Biochemist: The design is an antibody Fv against a putative NrdI-like protein from the Terrabacteria group.

The target sequence: MVRIVYATRSGNGEKIVKSLNWTDDSLKITDGTERVEGDYVIFTYSTGKGAVPKPVRTFLEANPGVKAVVGSGSLENHAETFSFAADKISEAYHVPVLAKVNGSGTAEDIKQIREALSNY

The starting design: VH: QVQLVQSGAEVKKPGASVKVSCKASGYTFRLAETHWVRQAPGQGLEWMGYIHPLFGIIKYNEKFKGKATMTSDTSASTAYMELSSLRSDDTAVYYCARVEILGTGAMDYWGQGTTVTVSS VL: DIVMTQSPSTLSASVGDRVTITCKASQSIDDNLAWYQQKPGKAPKLLISDADSLESGVPSRFSGSGSGTEFTLTISSLQPDDFATYFCQQYGSLPDTFGQGTKLEIK

This is the structural model for those sequences.
């Protein structure tokens, strides 16, 4: 079972992980010094400038097993840079973006992500 | 071999326009920001703005809004900056610089600079 | 805009000296600070990013420290190649801003 590694600022990442029923196979990033063995899917927010958060960047540099990314963001507050961090990770690490989620996501978002995760 | 090569020096009269080019090589141009920085003779560095081709984002320092126009041609890996309605106080060296997609936000590679001289 | 204030504006020193250049931000920028070296007629060269991360190929005699509003660049033993102008730059908040520069001269 692939591990979810997630970063969150407003708690939305944690809500998505709980909705997926993936809590027991997840790791929360706080400062990026966390370590994992093997493959993982990374869930990340974007900063207001559309950048990859520093904890996420630090984690990715030290943990080579990333297989895909899920982005979260706020269409209300950051429409022009919505989930850009996911696109940047996808291009830099040559991994797919599985979903871009507004807030904690819809039931359809959760279904889509769960189906994609089953392939890992 | 990251490299940024700028167009040659320009001498212009007041009221004219100039377009400076910045050709990138050794990296994937559309995934990086290209920043523009000016340096008037004997003066420090002033940040003018940036373009992020992947996301179509252009941000200007308010000081240069209306003076500078930044564009890019991704197929040519080239950024451009046009200065309009030139005045003598637009005389400066203009640099382009890269910020990498997952970088710190610092400008890690710079063009050689383009001297624009505005005189009657 | 965040104002970056460097001190001193000019520093005279000899080969082998230890020098410290400071940069103060008008508000917190966390560690979002870079140091650049510029020689006459040349583009700036990145030395340090994120306040203390040395760029590849930069000699280990260069070091940076600080967070929040106060930052330092230290050269532990000056070499002839180090006489230049040094700029700090913040990238924590748009617009990016530079310090006014510190000219390091041979005594």
């Amino acid at each position: 079972m692939v591990r979810i590694v997630y970063a969150t600022r407003s708690g939305n990442g944690e809500k998505i992980v709980k909705s997926l029923n993936w809590t027991d196979d997840s790791l929360k990033i706080t400062d990026g010094t966390e370590r994992v063995e093997g493959d993982y899917v990374i869930f990340t927010y974007s900063t207001g400038k559309g950048a990859v958060p520093k904890p996420v960047r630090t984690f990715l540099e030290a943990n080579p097993g990333v297989k895909a990314v899920v982005g979260s963001g706020s269409l209300e507050n950051h429409a022009e840079t919505f989930s850009f961090a996911a696109d940047k990770i996808s291009e830099a690490y040559h991994v797919p973006v599985l979903a871009k989620v507004n807030g904690s996501g819809t039931a359809e978002d959760i279904k889509q992500i769960r189906e994609a995760l089953s392939n890992y | 071999q990251v490299q940024l090569v700028q167009s040659g020096a320009e001498v212009k009269k007041p009221g004219a326009s100039v377009k400076v080019s910045c050709k990138a090589s050794g990296y994937t141009f559309r995934l990086a920001e290209t920043h523009w920085v000016r340096q008037a003779p004997g003066q420090g560095l002033e940040w003018m703005g940036y373009i992020h081709p992947l996301f179509g984002i252009i941000k200007y320092n308010e000081k240069f809004k209306g003076k500078a126009t930044m564009t890019s041609d991704t197929s040519a890996s080239t950024a451009y900056m046009e200065l309009s309605s030139l005045r003598s106080d637009d005389t400066a060296v203009y640099y382009c610089a890269r910020v990498e997609i997952l970088g710190t936000g610092a400008m890690d590679y710079w063009g050689q600079g383009t001297t624009v001289t505005v005189s009657s | 805009d965040i104002v970056m204030t460097q001190s001193p504006s000019t520093l005279s020193a000899s080969v082998g000296d230890r020098v410290t250049i400071t940069c103060k931000a008008s508000q917190s920028i966390d560690d979002n600070l870079a140091w650049y070296q510029q020689k006459p007629g040349k583009a700036p060269k990145l030395l340090i990013s994120d306040a203390d991360s040395l760029e590849s190929g930069v000699p280990s005699r260069f070091s940076g420290s600080g967070s929040g509003t106060e930052f330092t660049l230290t050269i532990s033993s000056l070499q002839p190649d180090d006489f230049a102008t040094y700029f700090c730059q913040q990238y924590g908040s748009l617009p990016d801003t530079f310090g006014q520069g510190t000219k390091l001269e041979i005594k």

With each chain numbered sequentially, how does the antibody sit?

Structural biologist: Its heavy-chain loops lay hydrophobic side chains along the target helix spanning Phe84 to Tyr93, while light-chain aspartates pair with target Lys54 and Arg57. All structures and effects here are computed predictions, with no binding measured.

Biochemist: Heavy Leu102, in CDR-H3, nestles among target Val52, Lys88, Ala92 and Tyr93. What does L102E do?

Structural biologist: Predicted binding is greatly reduced, and the antibody has no reliable placement. A carboxylate is probably costly to bury in this largely nonpolar pocket. The starting design remains our reference, the best so far.

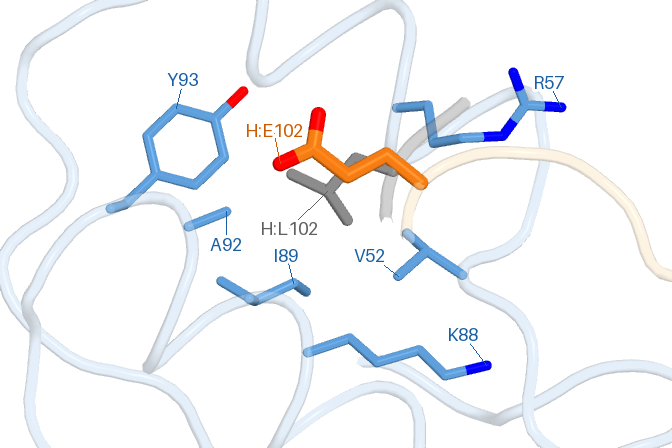
Heavy L102E, with the old side chain gray, the new one orange and target residues, including Val52, Lys88, Ala92 and Tyr93, blue. In every panel, a dashed line is a polar contact in that particular model; only those that persist from model to model count as bonds in the text.

Biochemist: Light Asn32, in CDR-L1, has no stable partner, and light Gly92, in CDR-L3, grazes target Lys49. What about N32H with G92D?

Structural biologist: Predicted binding is improved, and both mutations enter the reference. His32 hydrogen-bonds to target Thr47 and rests against Thr47 and Gly48, while Asp92 only brushes target Gly48 and Lys49. A polar ring plausibly suits this loop, but neither mutation is tested alone.

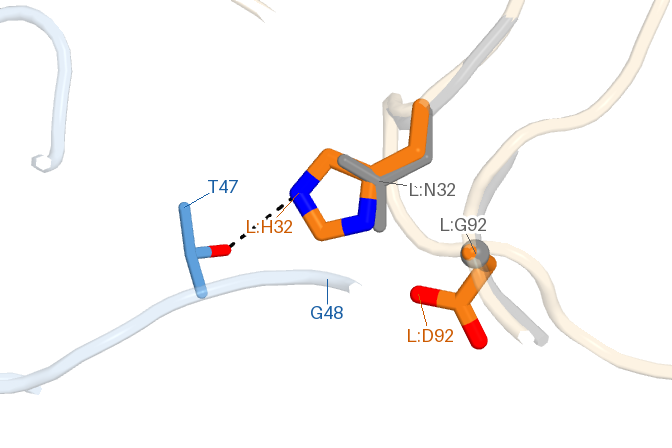
Light N32H and G92D near target Thr47 and Gly48, with the old binder laid onto the new pose.

Biochemist: Heavy Leu102 keeps its pocket here, and its backbone hydrogen-bonds to target Arg57. How does L102S fare?

Structural biologist: It is predicted to weaken binding sharply, leaving the complex uncertain. Serine is uncharged, so losing leucine's nonpolar bulk seems damaging in itself.

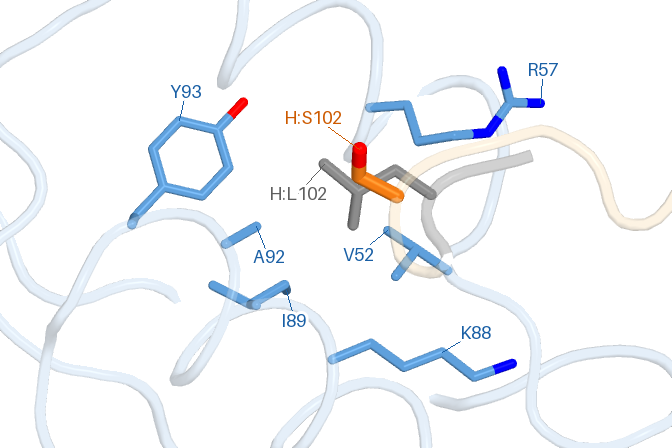
Heavy L102S among target Val52, Arg57, Lys88, Ile89, Ala92 and Tyr93.

Biochemist: Light Leu94, in CDR-L3, leans on target Lys49. What happens with L94E?

Structural biologist: Predicted binding is essentially unchanged, so the reference stands. Glutamate still lies against Lys49 but also approaches target Glu80, so attraction and repulsion may cancel.

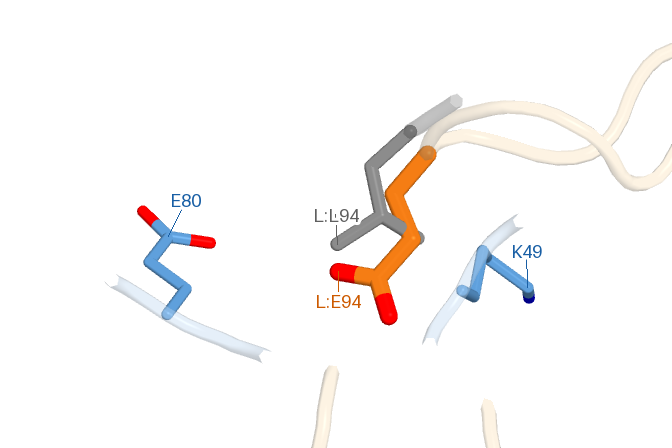
Light L94E beside target Lys49 and Glu80.

Biochemist: And heavy L102D, replacing the leucine beside target Ala92 and Tyr93?

Structural biologist: It is strongly disfavored by the calculation, which finds no dependable binding mode. Aspartate, glutamate and serine differ in size and charge but are all polar, suggesting that this pocket needs a hydrophobic occupant.

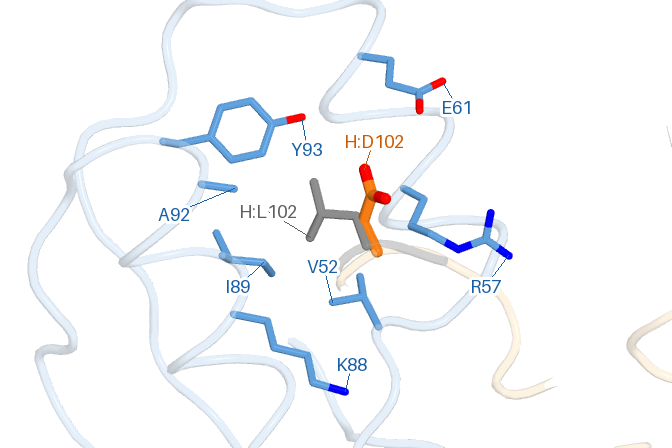
Heavy L102D with target Val52, Arg57, Glu61, Lys88, Ile89, Ala92 and Tyr93.

Biochemist: Heavy Ile101, in CDR-H3, lies against target Lys88, and light Asp96, in CDR-L3, forms a salt bridge with target Lys49. What of heavy I101H with light D96Q?

Structural biologist: This variant is predicted to bind far more weakly, and its contacts cannot be trusted. It gives up both an aliphatic side chain and a charge partner for lysine; either loss, or both, could be responsible.

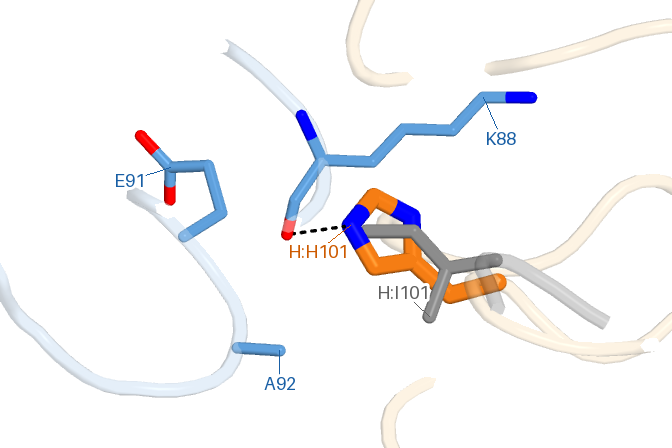
Heavy I101H near target Lys88, Glu91 and Ala92.

Biochemist: Heavy Thr104, in CDR-H3, skims target Ala51 and Arg57. What does T104S do?

Structural biologist: It is predicted to strengthen binding and joins the reference. Serine makes the same faint contacts, but light Asp50 now touches target Lys54, and light Asp52 forms a salt bridge with that lysine. Removing a methyl group may let neighboring loops settle differently.

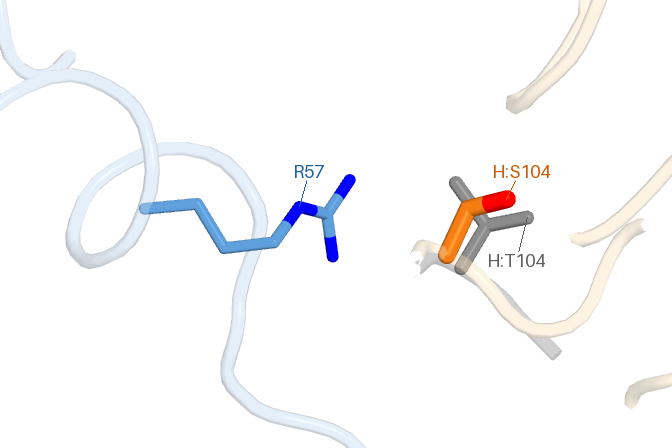
Heavy T104S beside target Arg57.

Biochemist: In this reference, light Asp31 of CDR-L1 has no consistent target contact. How about D31E?

Structural biologist: Predicted binding stays about level, so aspartate is kept. The longer side chain reaches target Arg9 for a salt bridge, and heavy Ile101 meets target Glu91. However, heavy Phe55 leaves target Phe84 and light Asp50 leaves target Lys54, perhaps offsetting those gains.

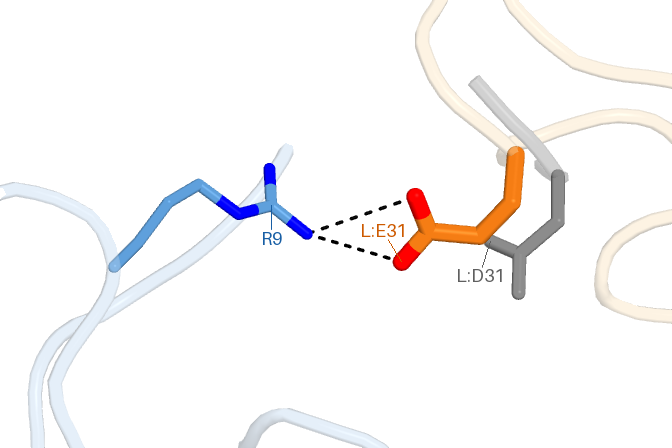
Light D31E beside target Arg9.

Biochemist: Heavy Gly103, in CDR-H3, sits just within reach of target Ala51 and Arg57. What follows from G103K?

Structural biologist: Predicted binding is greatly reduced. Lysine presses against Arg57, bringing two positive charges together where they probably repel.

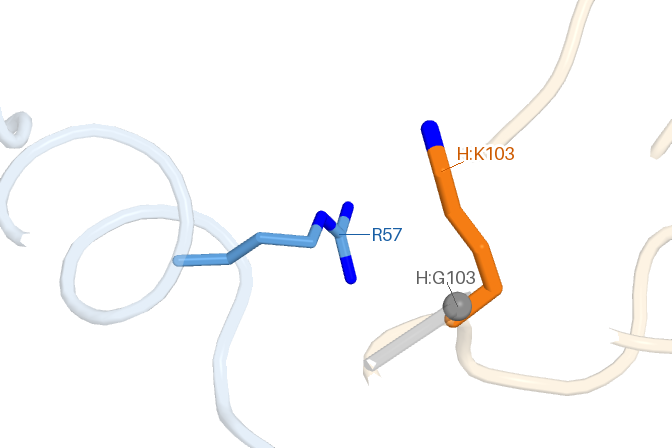
Heavy G103K beside target Arg57.

Biochemist: And heavy G103M, at that same glycine by target Arg57?

Structural biologist: It is predicted to diminish binding, though less severely. Methionine contacts Arg57, and heavy Leu102 now leans on that arginine too, losing target Ile89. The loop probably needs glycine's small size or flexibility, with positive charge an added penalty. Glycine stays.

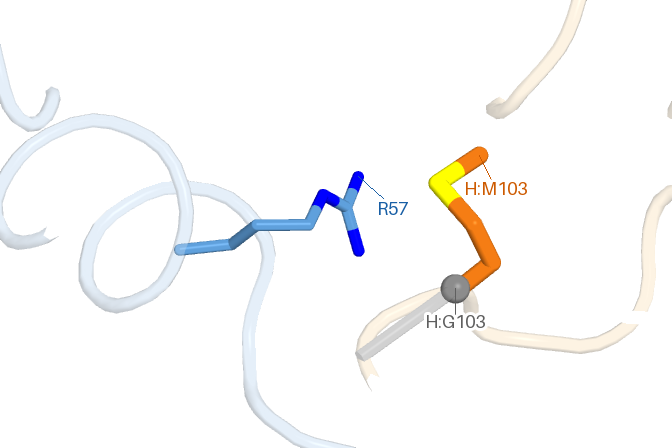
Heavy G103M beside target Arg57.

Biochemist: Heavy His52, in CDR-H2, makes glancing contact with target Lys88. What about H52F?

Structural biologist: It is favored by the calculation and becomes the reference. Phenylalanine hardly engages Lys88 either, and the salt bridge from heavy Arg30 to target Glu91 disappears, so the contacts do not explain the gain.

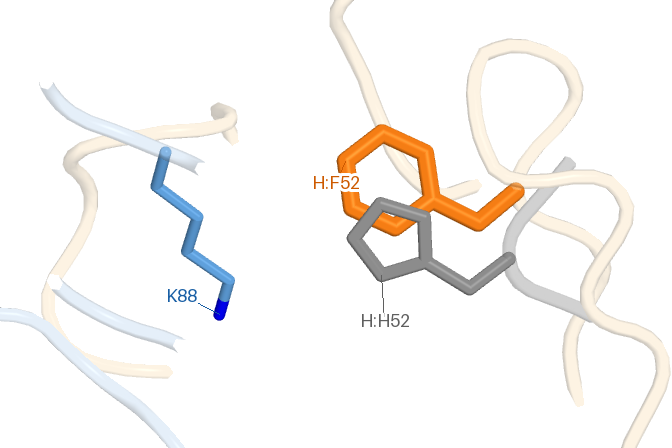
Heavy H52F beside target Lys88.

Biochemist: Heavy Ile57, in CDR-H2, rests on target Phe84, while light Asp92 brushes target Gly48 and Lys49. What do heavy I57L and light D92R do together?

Structural biologist: Predicted binding is about unchanged, and neither is carried forward. Leu57 touches target Glu80 as well as Phe84, and Arg92 lies against Gly48. Heavy Arg30 regains its salt bridge, and heavy Phe52 settles against target Lys88. Extra contacts need not mean tighter predicted binding.

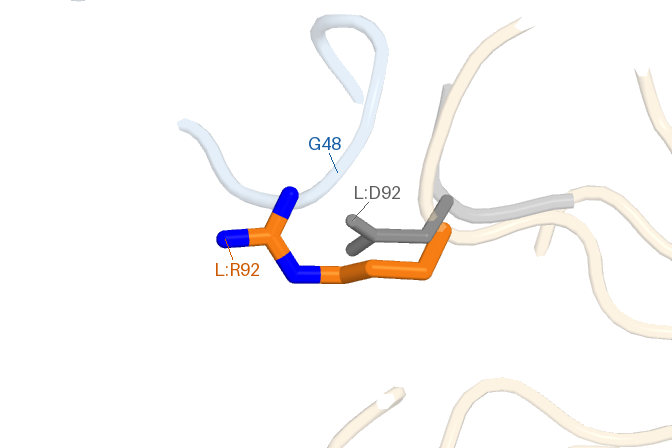
Light D92R beside target Gly48.

Biochemist: Heavy Leu54, in CDR-H2, contacts target Glu91, and light Leu94 still meets target Lys49. How does heavy L54V with light L94W compare?

Structural biologist: This variant is predicted to bind more tightly and becomes the reference. Val54 keeps the Glu91 contact, Trp94 spans target Lys49, Glu80 and Thr81, and heavy Phe52 gains target Phe84. The broad indole may cover surface that leucine cannot, although the two mutations' contributions cannot be separated.

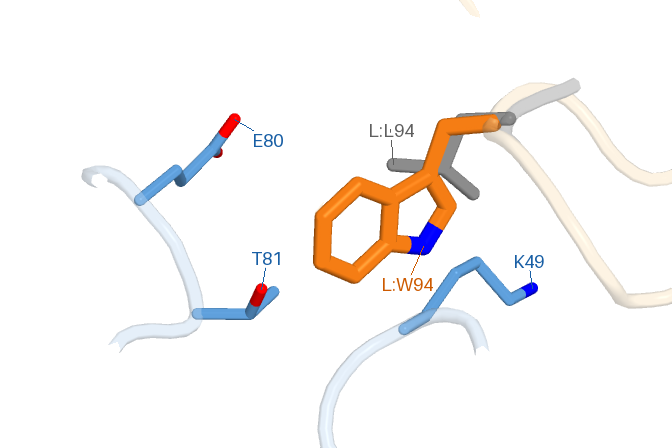
Light L94W with target Lys49, Glu80 and Thr81.

Biochemist: Heavy Ile101 lies along target Lys88, and light Ser93, in CDR-L3, grazes target Lys49. What about heavy I101L with light S93M?

Structural biologist: Predicted binding is much the same, so the reference holds. Leu101 touches target Lys88, Glu91 and Ala92, while Met93 remains marginal. Leucine probably preserves isoleucine's aliphatic role.

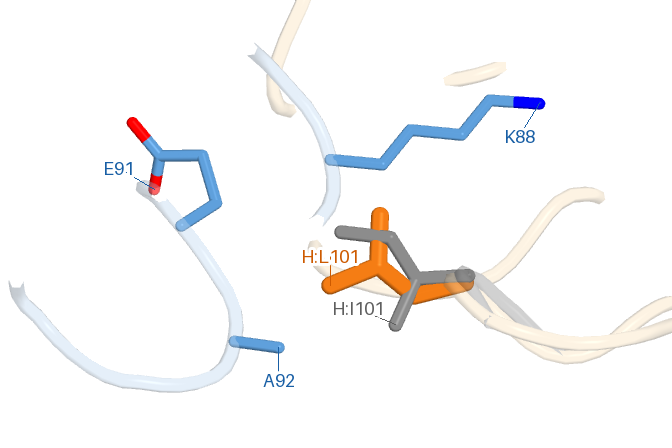
Heavy I101L near target Lys88, Glu91 and Ala92.

Biochemist: Which design comes out best overall?

Structural biologist: The one carrying heavy H52F, L54V and T104S with light N32H, G92D and L94W. Its predicted binding is greatly improved over the start, and its interface is modelled with confidence.

Its sequence: VH: QVQLVQSGAEVKKPGASVKVSCKASGYTFRLAETHWVRQAPGQGLEWMGYIFPVFGIIKYNEKFKGKATMTSDTSASTAYMELSSLRSDDTAVYYCARVEILGSGAMDYWGQGTTVTVSS VL: DIVMTQSPSTLSASVGDRVTITCKASQSIDDHLAWYQQKPGKAPKLLISDADSLESGVPSRFSGSGSGTEFTLTISSLQPDDFATYFCQQYDSWPDTFGQGTKLEIK

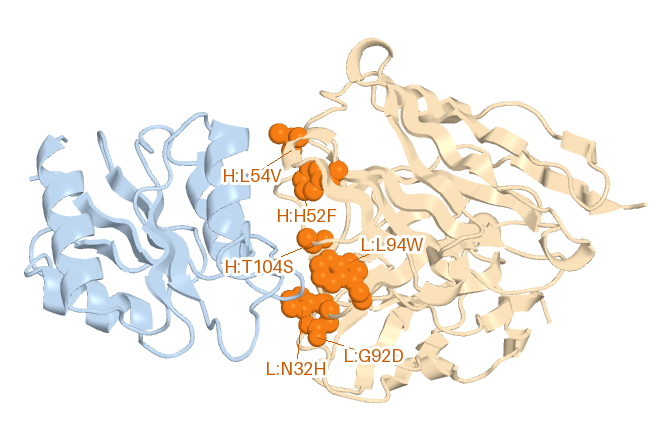
The final complex, with the target pale blue, the binder pale orange and side chains that differ from the start as orange spheres.

Biochemist: So what does this target want from a binder?

Structural biologist: The predictions favor a hydrophobic center. Heavy Leu102 sits against target Lys88, Ile89, Ala92 and Tyr93, with an aliphatic neighbor at heavy position 101. Heavy Phe52, Phe55 and Ile57 gather around target Phe84. On the light chain, the favored combinations place His32 at target Thr47 and Trp94 across target Lys49, Glu80 and Thr81.

Complementary charges surround these contacts in the model. Light Asp30, Asp50 and Asp96 pair with target Arg9, Arg57 and Lys49, respectively, and heavy Arg30 and Lys59 with target Glu91 and Glu80.

Near target Arg57, the predictions favor small residues, heavy Gly103 and Ser104. They disfavor polar or acidic replacements for heavy Leu102, long side chains at heavy position 103, especially a positive one, and giving up heavy Ile101 and light Asp96 together.